# Fitting an antibody Fv to streptococcal RimM

The starting design is an antibody Fv that sits across a helix end, a loop and several strands of its target, the Streptococcus 16S rRNA processing protein RimM.

Target sequence: MSYGDIKKELKQLCENGWDASFSYAGQNCAIFPNTSTDFLVSIGDNDYHARSYDELINLDISGKTLVEVISKSTDIQYY

Starting design: VH: QVQLVESGPGLVQPSQSLSITCTVSGFSLTSYGVHWVRQSPGKGLEWLGVIWISGNSDYNAAFISRLSITKDNSKSQVFFKMNSLQPNDTAVYYCDRAEGRTKKIDYWGQGTLVTVSA VL: DVLMTQSPLSLPVSLGDQASISCRSSQTQSLFKGNYNLEWYLQKPGQSPKLLIYKASNRLYGVPDRFSGSGSGTDFTLKISRVEAEDLGVYYCFQILNFRGTFGGGTKLEIK

In silico complex, binder last:
């Protein structure tokens, strides 16, 4: 997926409250929109929080953005 | 109190279009999605589609070519339109509220019977 | 694309029996850390369906604790520890995956 496609799907996730799951570097990962202003991102055992779409796409995950992480992930599904 | 009420035509001729209006009260369409489900004796419950909080819609693949779901948030109404009805589309049609975070369909309308003449 | 298969199609019981209803998905439904987007509904005669269980195992507020949901992967189960007359009707499992929902075919719980 392109970075633009990933950003579009993440924006819909923030608006609609979709959960996401994916695999990254052999780890199970997820995004949970807890509220409209609290998004939990789990990368294996590490948790990250964002309060908006802009924070979500710019999360620092060990030196990578969430968009970059998803671009290198597999099996992304939305719920 | 949360309520969804389907208003449809009752009887439809073959090859005609079906329009159902779902009027909601007790919650805002800016905070909840709405699913559409039908029930017939031969098929049980059949999921048709959803309109999300954003106004985007998704459809059952078998219906995507002939189904459109839209809404007007200010009128608290969701609009269901299905083209090219045939007798096997006879069913009770429901609109249902979904809580976005937990994905649960927690309130169902009473349903409206739509009969397509043979 | 997802097929949800319920068994049995009909489950005759006596009041007070334990009942067990199965739902199997044609695709792996393992979300993250055991989180599953699977729901159970009961439709009593002449009524709209009502939600009992969401996310495979969470009872909706007001649902008696004799109802329990379990399962993982593709296999999910609804159990009723002691069937009461108000529990009779048709049970459906339901899942949304990749923006599309699918109901199981239903299981009729009835008195033998």
């Amino acid at each position: 997926m392109s970075y633009g496609d990933i950003k579009k799907e993440l924006k819909q996730l923030c608006e609609n409250g979709w959960d996401a799951s994916f695999s990254y570097a052999g780890q199970n990962c997820a995004i949970f929109p807890n509220t409209s202003t609290d998004f939990l991102v789990s990368i294996g055992d590490n948790d990250y929080h964002a309060r908006s779409y802009d924070e979500l796409i710019n999360l620092d995950i060990s030196g990578k953005t969430l968009v970059e992480v998803i671009s290198k992930s597999t099996d992304i599904q939305y719920y | 109190q949360v309520q969804l009420v389907e208003s449809g035509p009752g009887l439809v001729q073959p090859s005609q279009s079906l329009s159902i209006t779902c009027t909601v009260s007790g919650f805002s369409l800016t905070s909840y999605g709405v699913h559409w489900v039908r029930q017939s004796p031969g098929k049980g419950l059949e999921w048709l589609g959803v309109i999300w909080i954003s106004g985007n819609s998704d459809y059952n693949a078998a219906f995507i070519s002939r189904l459109s779901i839209t809404k007007d948030n200010s009128k608290s109404q969701v609009f269901f339109k299905m083209n090219s009805l045939q007798p096997n589309d006879t069913a009770v049609y429901y609109c249902d509220r979904a809580e976005g975070r937990t994905k649960k369909i927690d309130y169902w309308g009473q349903g409206t019977l739509v009969t397509v003449s043979a | 694309d997802v097929l949800m298969t319920q068994s049995p199609l009909s489950l005759p019981v006596s009041l007070g029996d334990q009942a067990s209803i199965s739902c199997r998905s044609s695709q792996t439904q393992s979300l993250f850390k055991g989180n599953y987007n699977l729901e159970w509904y009961l439709q009593k005669p002449g009524q709209s369906p009502k939600l009992l269980i969401y996310k495979a195992s969470n009872r909706l507020y007001g649902v008696p604790d004799r109802f329990s949901g379990s399962g993982s992967g593709t296999d999910f189960t609804l159990k009723i520890s002691r069937v009461e007359a108000e529990d009779l009707g048709v049970y459906y499992c339901f899942q949304i995956l990749n923006f599309r929902g699918t109901f199981g075919g239903g299981t009729k719980l009835e008195i033998k």

Numbering runs sequentially along each chain. Binder residues carry VH or VL, and all others belong to the target. Every structure and binding outcome here is computed, not measured.

CDR-H2 meets the helix end at Glu15 and Asn16. The neighboring Trp18 touches VH Trp52, VH Lys103 and VL Phe99, while Asp19 forms salt bridges with VH Lys103 and VL Lys55. CDR-L3 follows the strand from Gln77 to Tyr79, and VL Phe32 rests on the strands around Ala30 and Ser42.

## 1. VL I96V

VL Ile96, in CDR-L3, only grazes Tyr79. Is predicted binding impaired by shortening it to valine?

Yes, it is impaired, and the starting design remains the parent sequence. The variant has no reliable pose, which so faint a contact hardly explains.

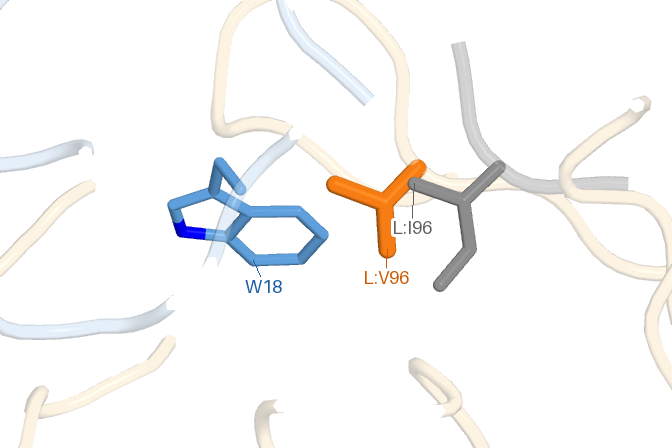
VL I96V near Trp18, with the old side chain gray, the new one orange and target residues blue. Throughout, dashed lines are the polar contacts of just the one model drawn; the description keeps to bonds found in a majority of the models.

## 2. VH W52M

VH Trp52, in CDR-H2, lies against Asn16 and Trp18. Might methionine here make the Fv a weaker binder?

Not weaker; the prediction is stronger, in fact, and this variant becomes the parent sequence. VH Met52 keeps only Asn16. VH Ile53 gains packing and a backbone hydrogen bond there, and VH Arg101 reaches Thr35, while VH Ser54 loses its bonds to Asn16 and VL Leu31 leaves Tyr79. The flexible side chain may let the loop resettle, though these trades do not clearly explain the gain.

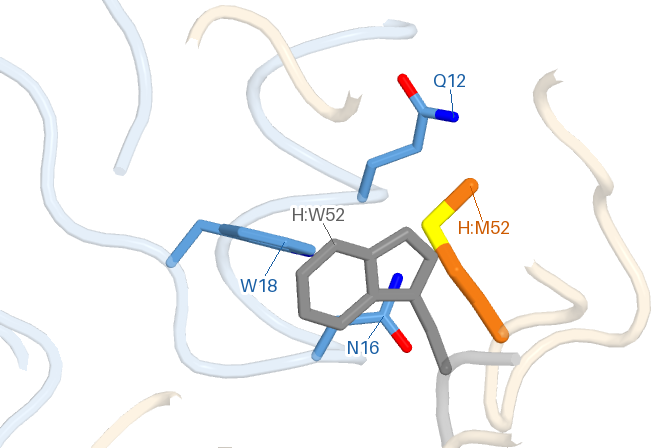
VH W52M beside Gln12, Asn16 and Trp18.

## 3. VH S54A + VL K33D + VL L97F

VH Ser54 now just brushes Glu15 and Asn16, VL Lys33 hydrogen-bonds to Ser42, and VL Leu97 packs against Gln77 and Tyr79. Do these changes reduce predicted binding?

Yes, they reduce it sharply, leaving no dependable pose. The charge reversal or the bulkier ring could be responsible, but the effects cannot be separated.

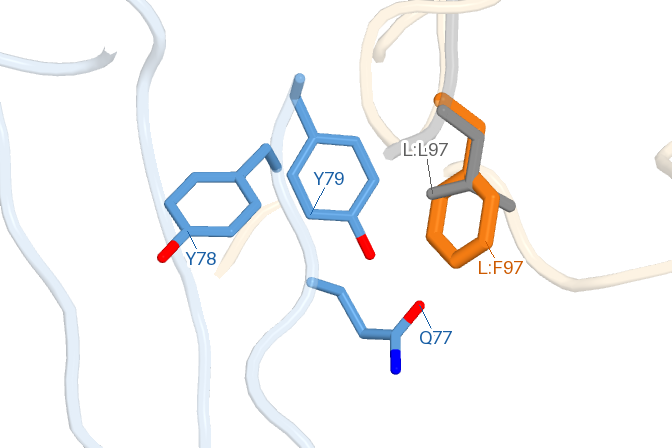
VL L97F beside Gln77, Tyr78 and Tyr79.

## 4. VL F99L

VL Phe99, in CDR-L3, contacts Gln12, Trp18 and Tyr78. Is modelled binding impaired by leucine?

Yes, severely, and the pose becomes uncertain. With VH Met52 already off Trp18, shrinking another of its neighbors may leave that ring too little cover in this parent sequence.

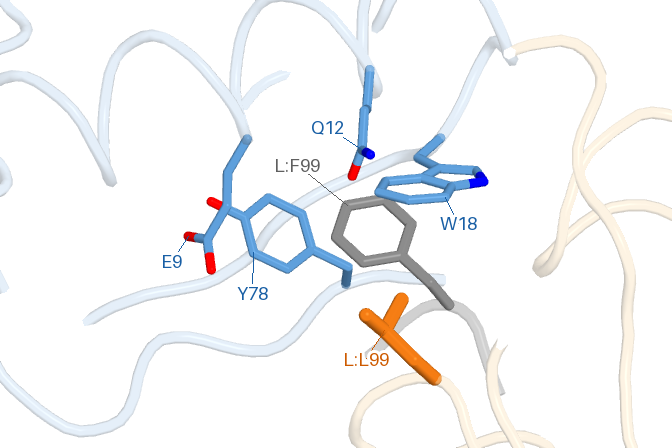
VL F99L among Glu9, Gln12, Trp18 and Tyr78.

## 5. VH I53L + VL Q29E + VL F99L

VH Ile53 touches Glu15 and bonds through its backbone to Asn16. VL Gln29 rests on Tyr79, and VL Phe99 on Gln12, Trp18 and Tyr78. Would changing all three give a weaker binder?

Yes, a much weaker one is predicted, with no trustworthy pose. VL F99L does similar harm alone, so we learn only that the other two changes do not rescue it.

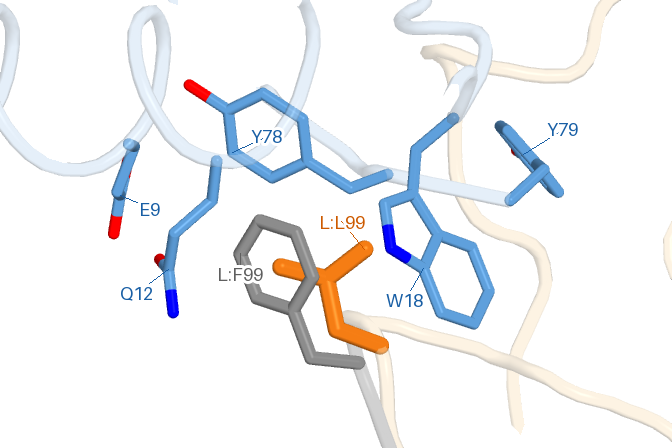
VL F99L overlaid on the parent's pose, near Gln12, Trp18, Tyr78 and Tyr79.

## 6. VH G100R + VL L97M + VL N98I

VH Gly100, in CDR-H3, skims Asn16, Gly17 and Trp18. VL Leu97 packs against Gln77 and Tyr79, and VL Asn98 hydrogen-bonds to the Tyr78 backbone. Does this combination reduce expected binding?

Yes, greatly, and no clear pose emerges. Arginine may not fit in glycine's space, and isoleucine's side chain cannot hydrogen-bond, but neither is tested alone.

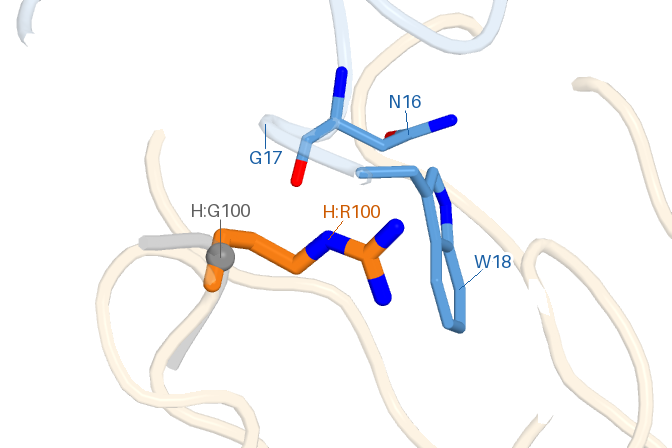
VH G100R overlaid on the parent's pose, beside Asn16, Gly17 and Trp18.

## 7. VH S54P + VL Q29Y + VL F99W

VH Ser54 lightly touches the helix end, VL Gln29 meets Tyr79, and VL Phe99 lies against Gln12, Trp18 and Tyr78. Is predicted binding impaired by putting rings at all three?

Yes, heavily, and the Fv cannot be placed with confidence. Proline constrains the backbone and the larger aromatics need room, so any of them could disturb the fit.

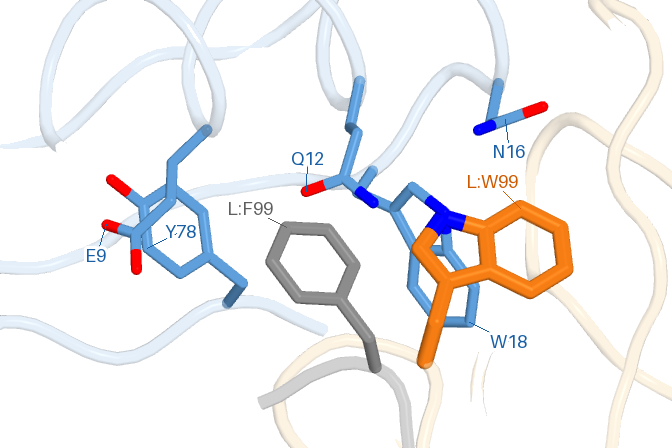
VL F99W overlaid on the parent's pose, near Gln12, Asn16, Trp18 and Tyr78.

## 8. VL N98L

VL Asn98 packs against Gln77 and bonds to the Tyr78 backbone through both its main chain and its side chain. Could leucine make the Fv a weaker binder?

Yes, far weaker by prediction, with no settled pose. Leucine is similar in size but lacks the amide, suggesting that this strand needs a polar partner here.

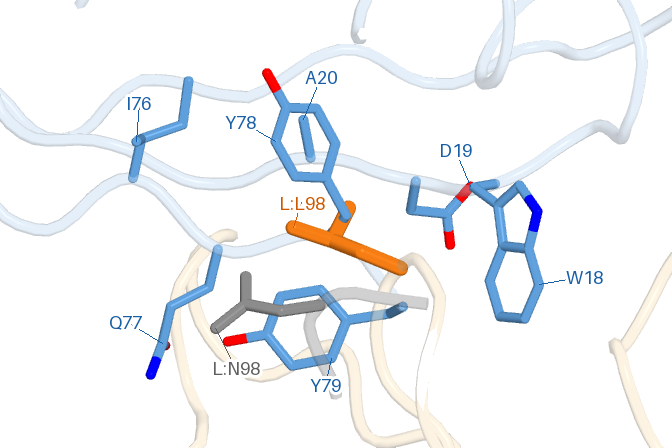
VL N98L overlaid on the parent's pose, near Trp18, Gln77, Tyr78 and Tyr79.

## 9. VH M52G + VL Q29R + VL N98D

VH Met52 touches Asn16, VL Gln29 touches Tyr79, and VL Asn98 bonds to Tyr78. Do these replacements reduce computed binding?

Yes, steeply, and the pose is unreliable. Glycine removes a packing side chain, and aspartate cannot donate a hydrogen bond as asparagine does. Either could matter, as could the added arginine.

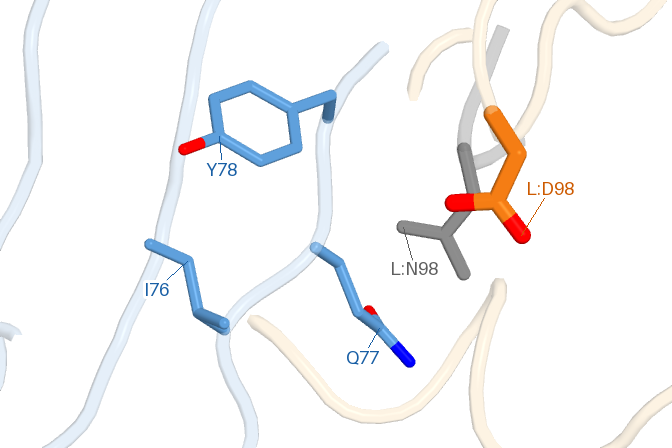
VL N98D beside Ile76, Gln77 and Tyr78.

## 10. VH M52W + VL I96V + VL F99L

VH Met52 contacts Asn16, VL Ile96 now contacts Trp18, and VL Phe99 contacts Gln12, Trp18 and Tyr78. Is predicted binding impaired by restoring the tryptophan while shrinking both VL residues?

Not at all; it is enhanced, and this variant becomes the parent sequence. VH Trp52 again covers Asn16 and Trp18, VL Val96 meets Tyr79, and VL Leu99 holds Trp18 and Tyr78. VH Ser54 regains its bonds to Asn16 and VL Leu31 returns to Tyr79, although VL loses some contacts with Asp19, Phe32 and Gln77.

Each VL change hurt when made alone, so context matters. Perhaps leucine suffices once tryptophan shares Trp18 and valine adjusts the loop's fit.

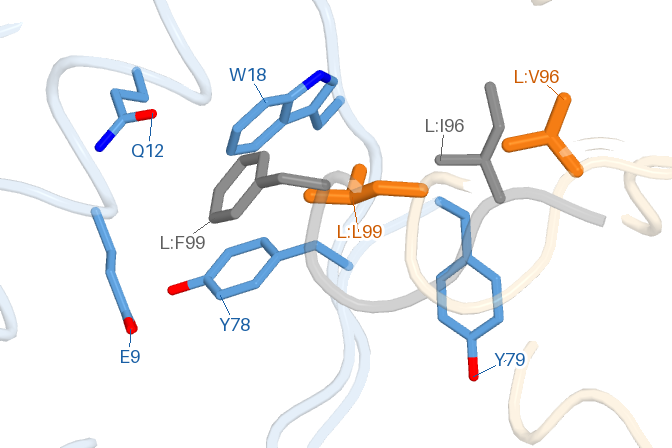
VL F99L + VL I96V near Gln12, Trp18, Tyr78 and Tyr79.

## 11. VL L99I

VL Leu99 sits against Trp18 and Tyr78. Might its isomer, isoleucine, give a weaker binder?

Yes, a far weaker one is expected, with no convincing pose. Size is unchanged, so shape is the likely cause: isoleucine branches closer to the backbone.

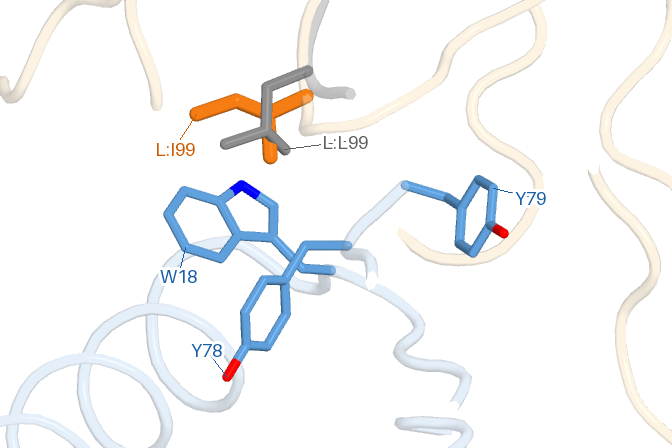
VL L99I beside Trp18, Tyr78 and Tyr79.

## 12. VL L99V

The parent sequence still has VL Leu99 against Trp18 and Tyr78. Does valine reduce predicted binding?

Yes, it reduces it, though less than isoleucine does. VL Val99 keeps Trp18 but exchanges packing on Tyr78 for a backbone hydrogen bond, and VH Ile53 loses its bond to Asn16. Valine also branches early and is probably too short to span both rings.

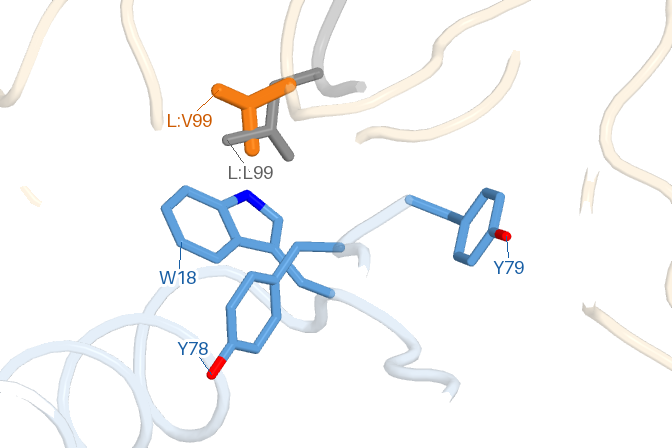
VL L99V beside Trp18, Tyr78 and Tyr79.

## 13. VH S54Y + VH G100S + VH R101Q

VH Ser54 touches Glu15 and bonds to Asn16, while VH Gly100 grazes Asn16 and Gly17. VH Arg101 bonds to the Cys14 backbone and lies along Gly17 and Pro33. Is modelled binding impaired by replacing them?

Yes, drastically, and no firm pose remains. Tyrosine or serine may crowd the helix end, or glutamine may lack arginine's reach.

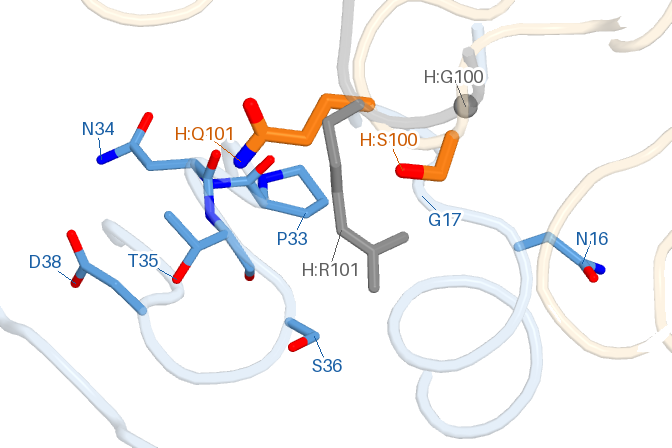
VH R101Q + VH G100S overlaid on the parent's pose, near Asn16, Gly17, Pro33 and Thr35.

## 14. VH S54D + VH N56S + VH K103R

VH Ser54 bonds to Asn16, and VH Asn56 to Gln12. VH Lys103 bonds to the Gly17 backbone, packs against Trp18 and Tyr79, and pairs with Asp19. Would these changes make a weaker binder?

No, a stronger one is predicted, and it becomes the parent sequence. VH Asp54 hydrogen-bonds to both Gln12 and Asn16, while VH Ser56 only brushes them. VH Arg103 gives up the salt bridge but adds a bond to the Tyr79 backbone. The new bonds may outweigh both that loss and aspartate's closeness to the like-charged Glu15, though no single change can take the credit.

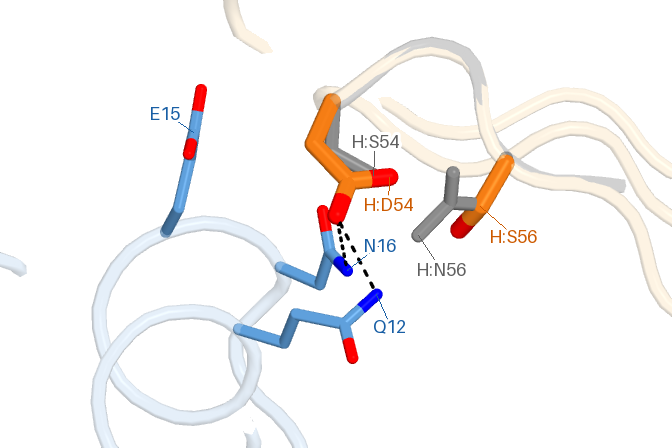
VH S54D + VH N56S beside Gln12, Glu15 and Asn16.

## 15. VH D54A + VH R103K + VL N98L

VH Asp54 bonds to Gln12 and Asn16, VH Arg103 to the Gly17 and Tyr79 backbones, and VL Asn98 to Gln77 and Tyr78. Does this set reduce computed binding?

Yes, by a wide margin. VH Ala54 keeps only its backbone bond to Asn16, VL Leu98 merely packs against Gln77 and Tyr79, and VL Val96 leaves Tyr79. VH Lys103 matches arginine's contacts, so the hydrogen bonds lost at the other two positions are the likelier cause.

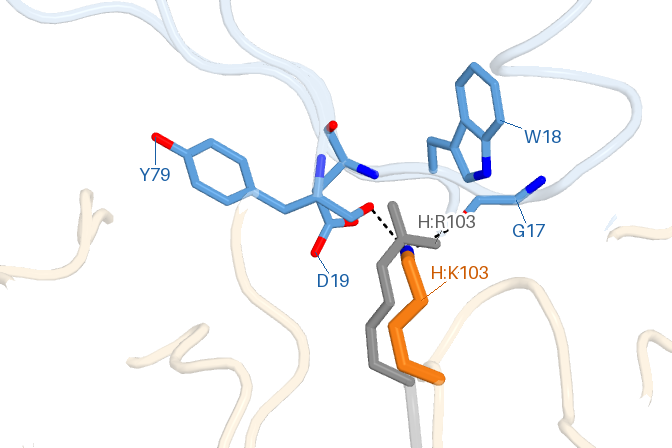
VH R103K near Gly17, Trp18, Asp19 and Tyr79.

## What the predictions favor

The best design is variant 14, which carries VH S54D + N56S + K103R and VL I96V + F99L. It is predicted to bind far better than the start, with a confidently modelled interface.

Final design: VH: QVQLVESGPGLVQPSQSLSITCTVSGFSLTSYGVHWVRQSPGKGLEWLGVIWIDGSSDYNAAFISRLSITKDNSKSQVFFKMNSLQPNDTAVYYCDRAEGRTRKIDYWGQGTLVTVSA VL: DVLMTQSPLSLPVSLGDQASISCRSSQTQSLFKGNYNLEWYLQKPGQSPKLLIYKASNRLYGVPDRFSGSGSGTDFTLKISRVEAEDLGVYYCFQVLNLRGTFGGGTKLEIK

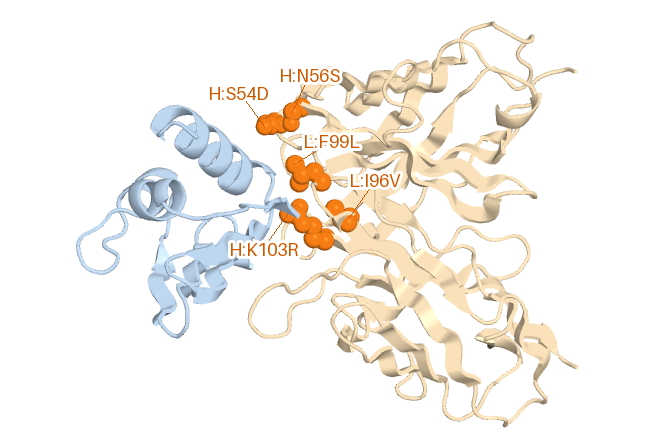
The whole final complex, with the target pale blue, the binder pale orange and side chains that differ from the start as orange spheres.

The predictions favor nonpolar cover for Trp18, Tyr78 and Tyr79, supplied by VH Trp52 with VL Leu31, Val96, Leu97 and Leu99. These residues are best chosen together, since VL Leu99 helps only in a variant that also has VH Trp52 and VL Val96.

Around that core, the models favor hydrogen bonding: VH Asp54 to Gln12 and Asn16, VL Asn98 to Gln77 and Tyr78, and the long, basic VH Arg101 and Arg103 to the target's backbone. At the edge, VL Phe32 covers Asn28, Ala30 and Ser42, and VL Lys33 pairs with Asp47.

The clearest things to avoid are leucine at VL 98 and isoleucine or valine at VL 99. Replacing VH Gly100, or putting alanine, proline or tyrosine at VH 54, also looks unfavorable, but that evidence comes only from combined changes.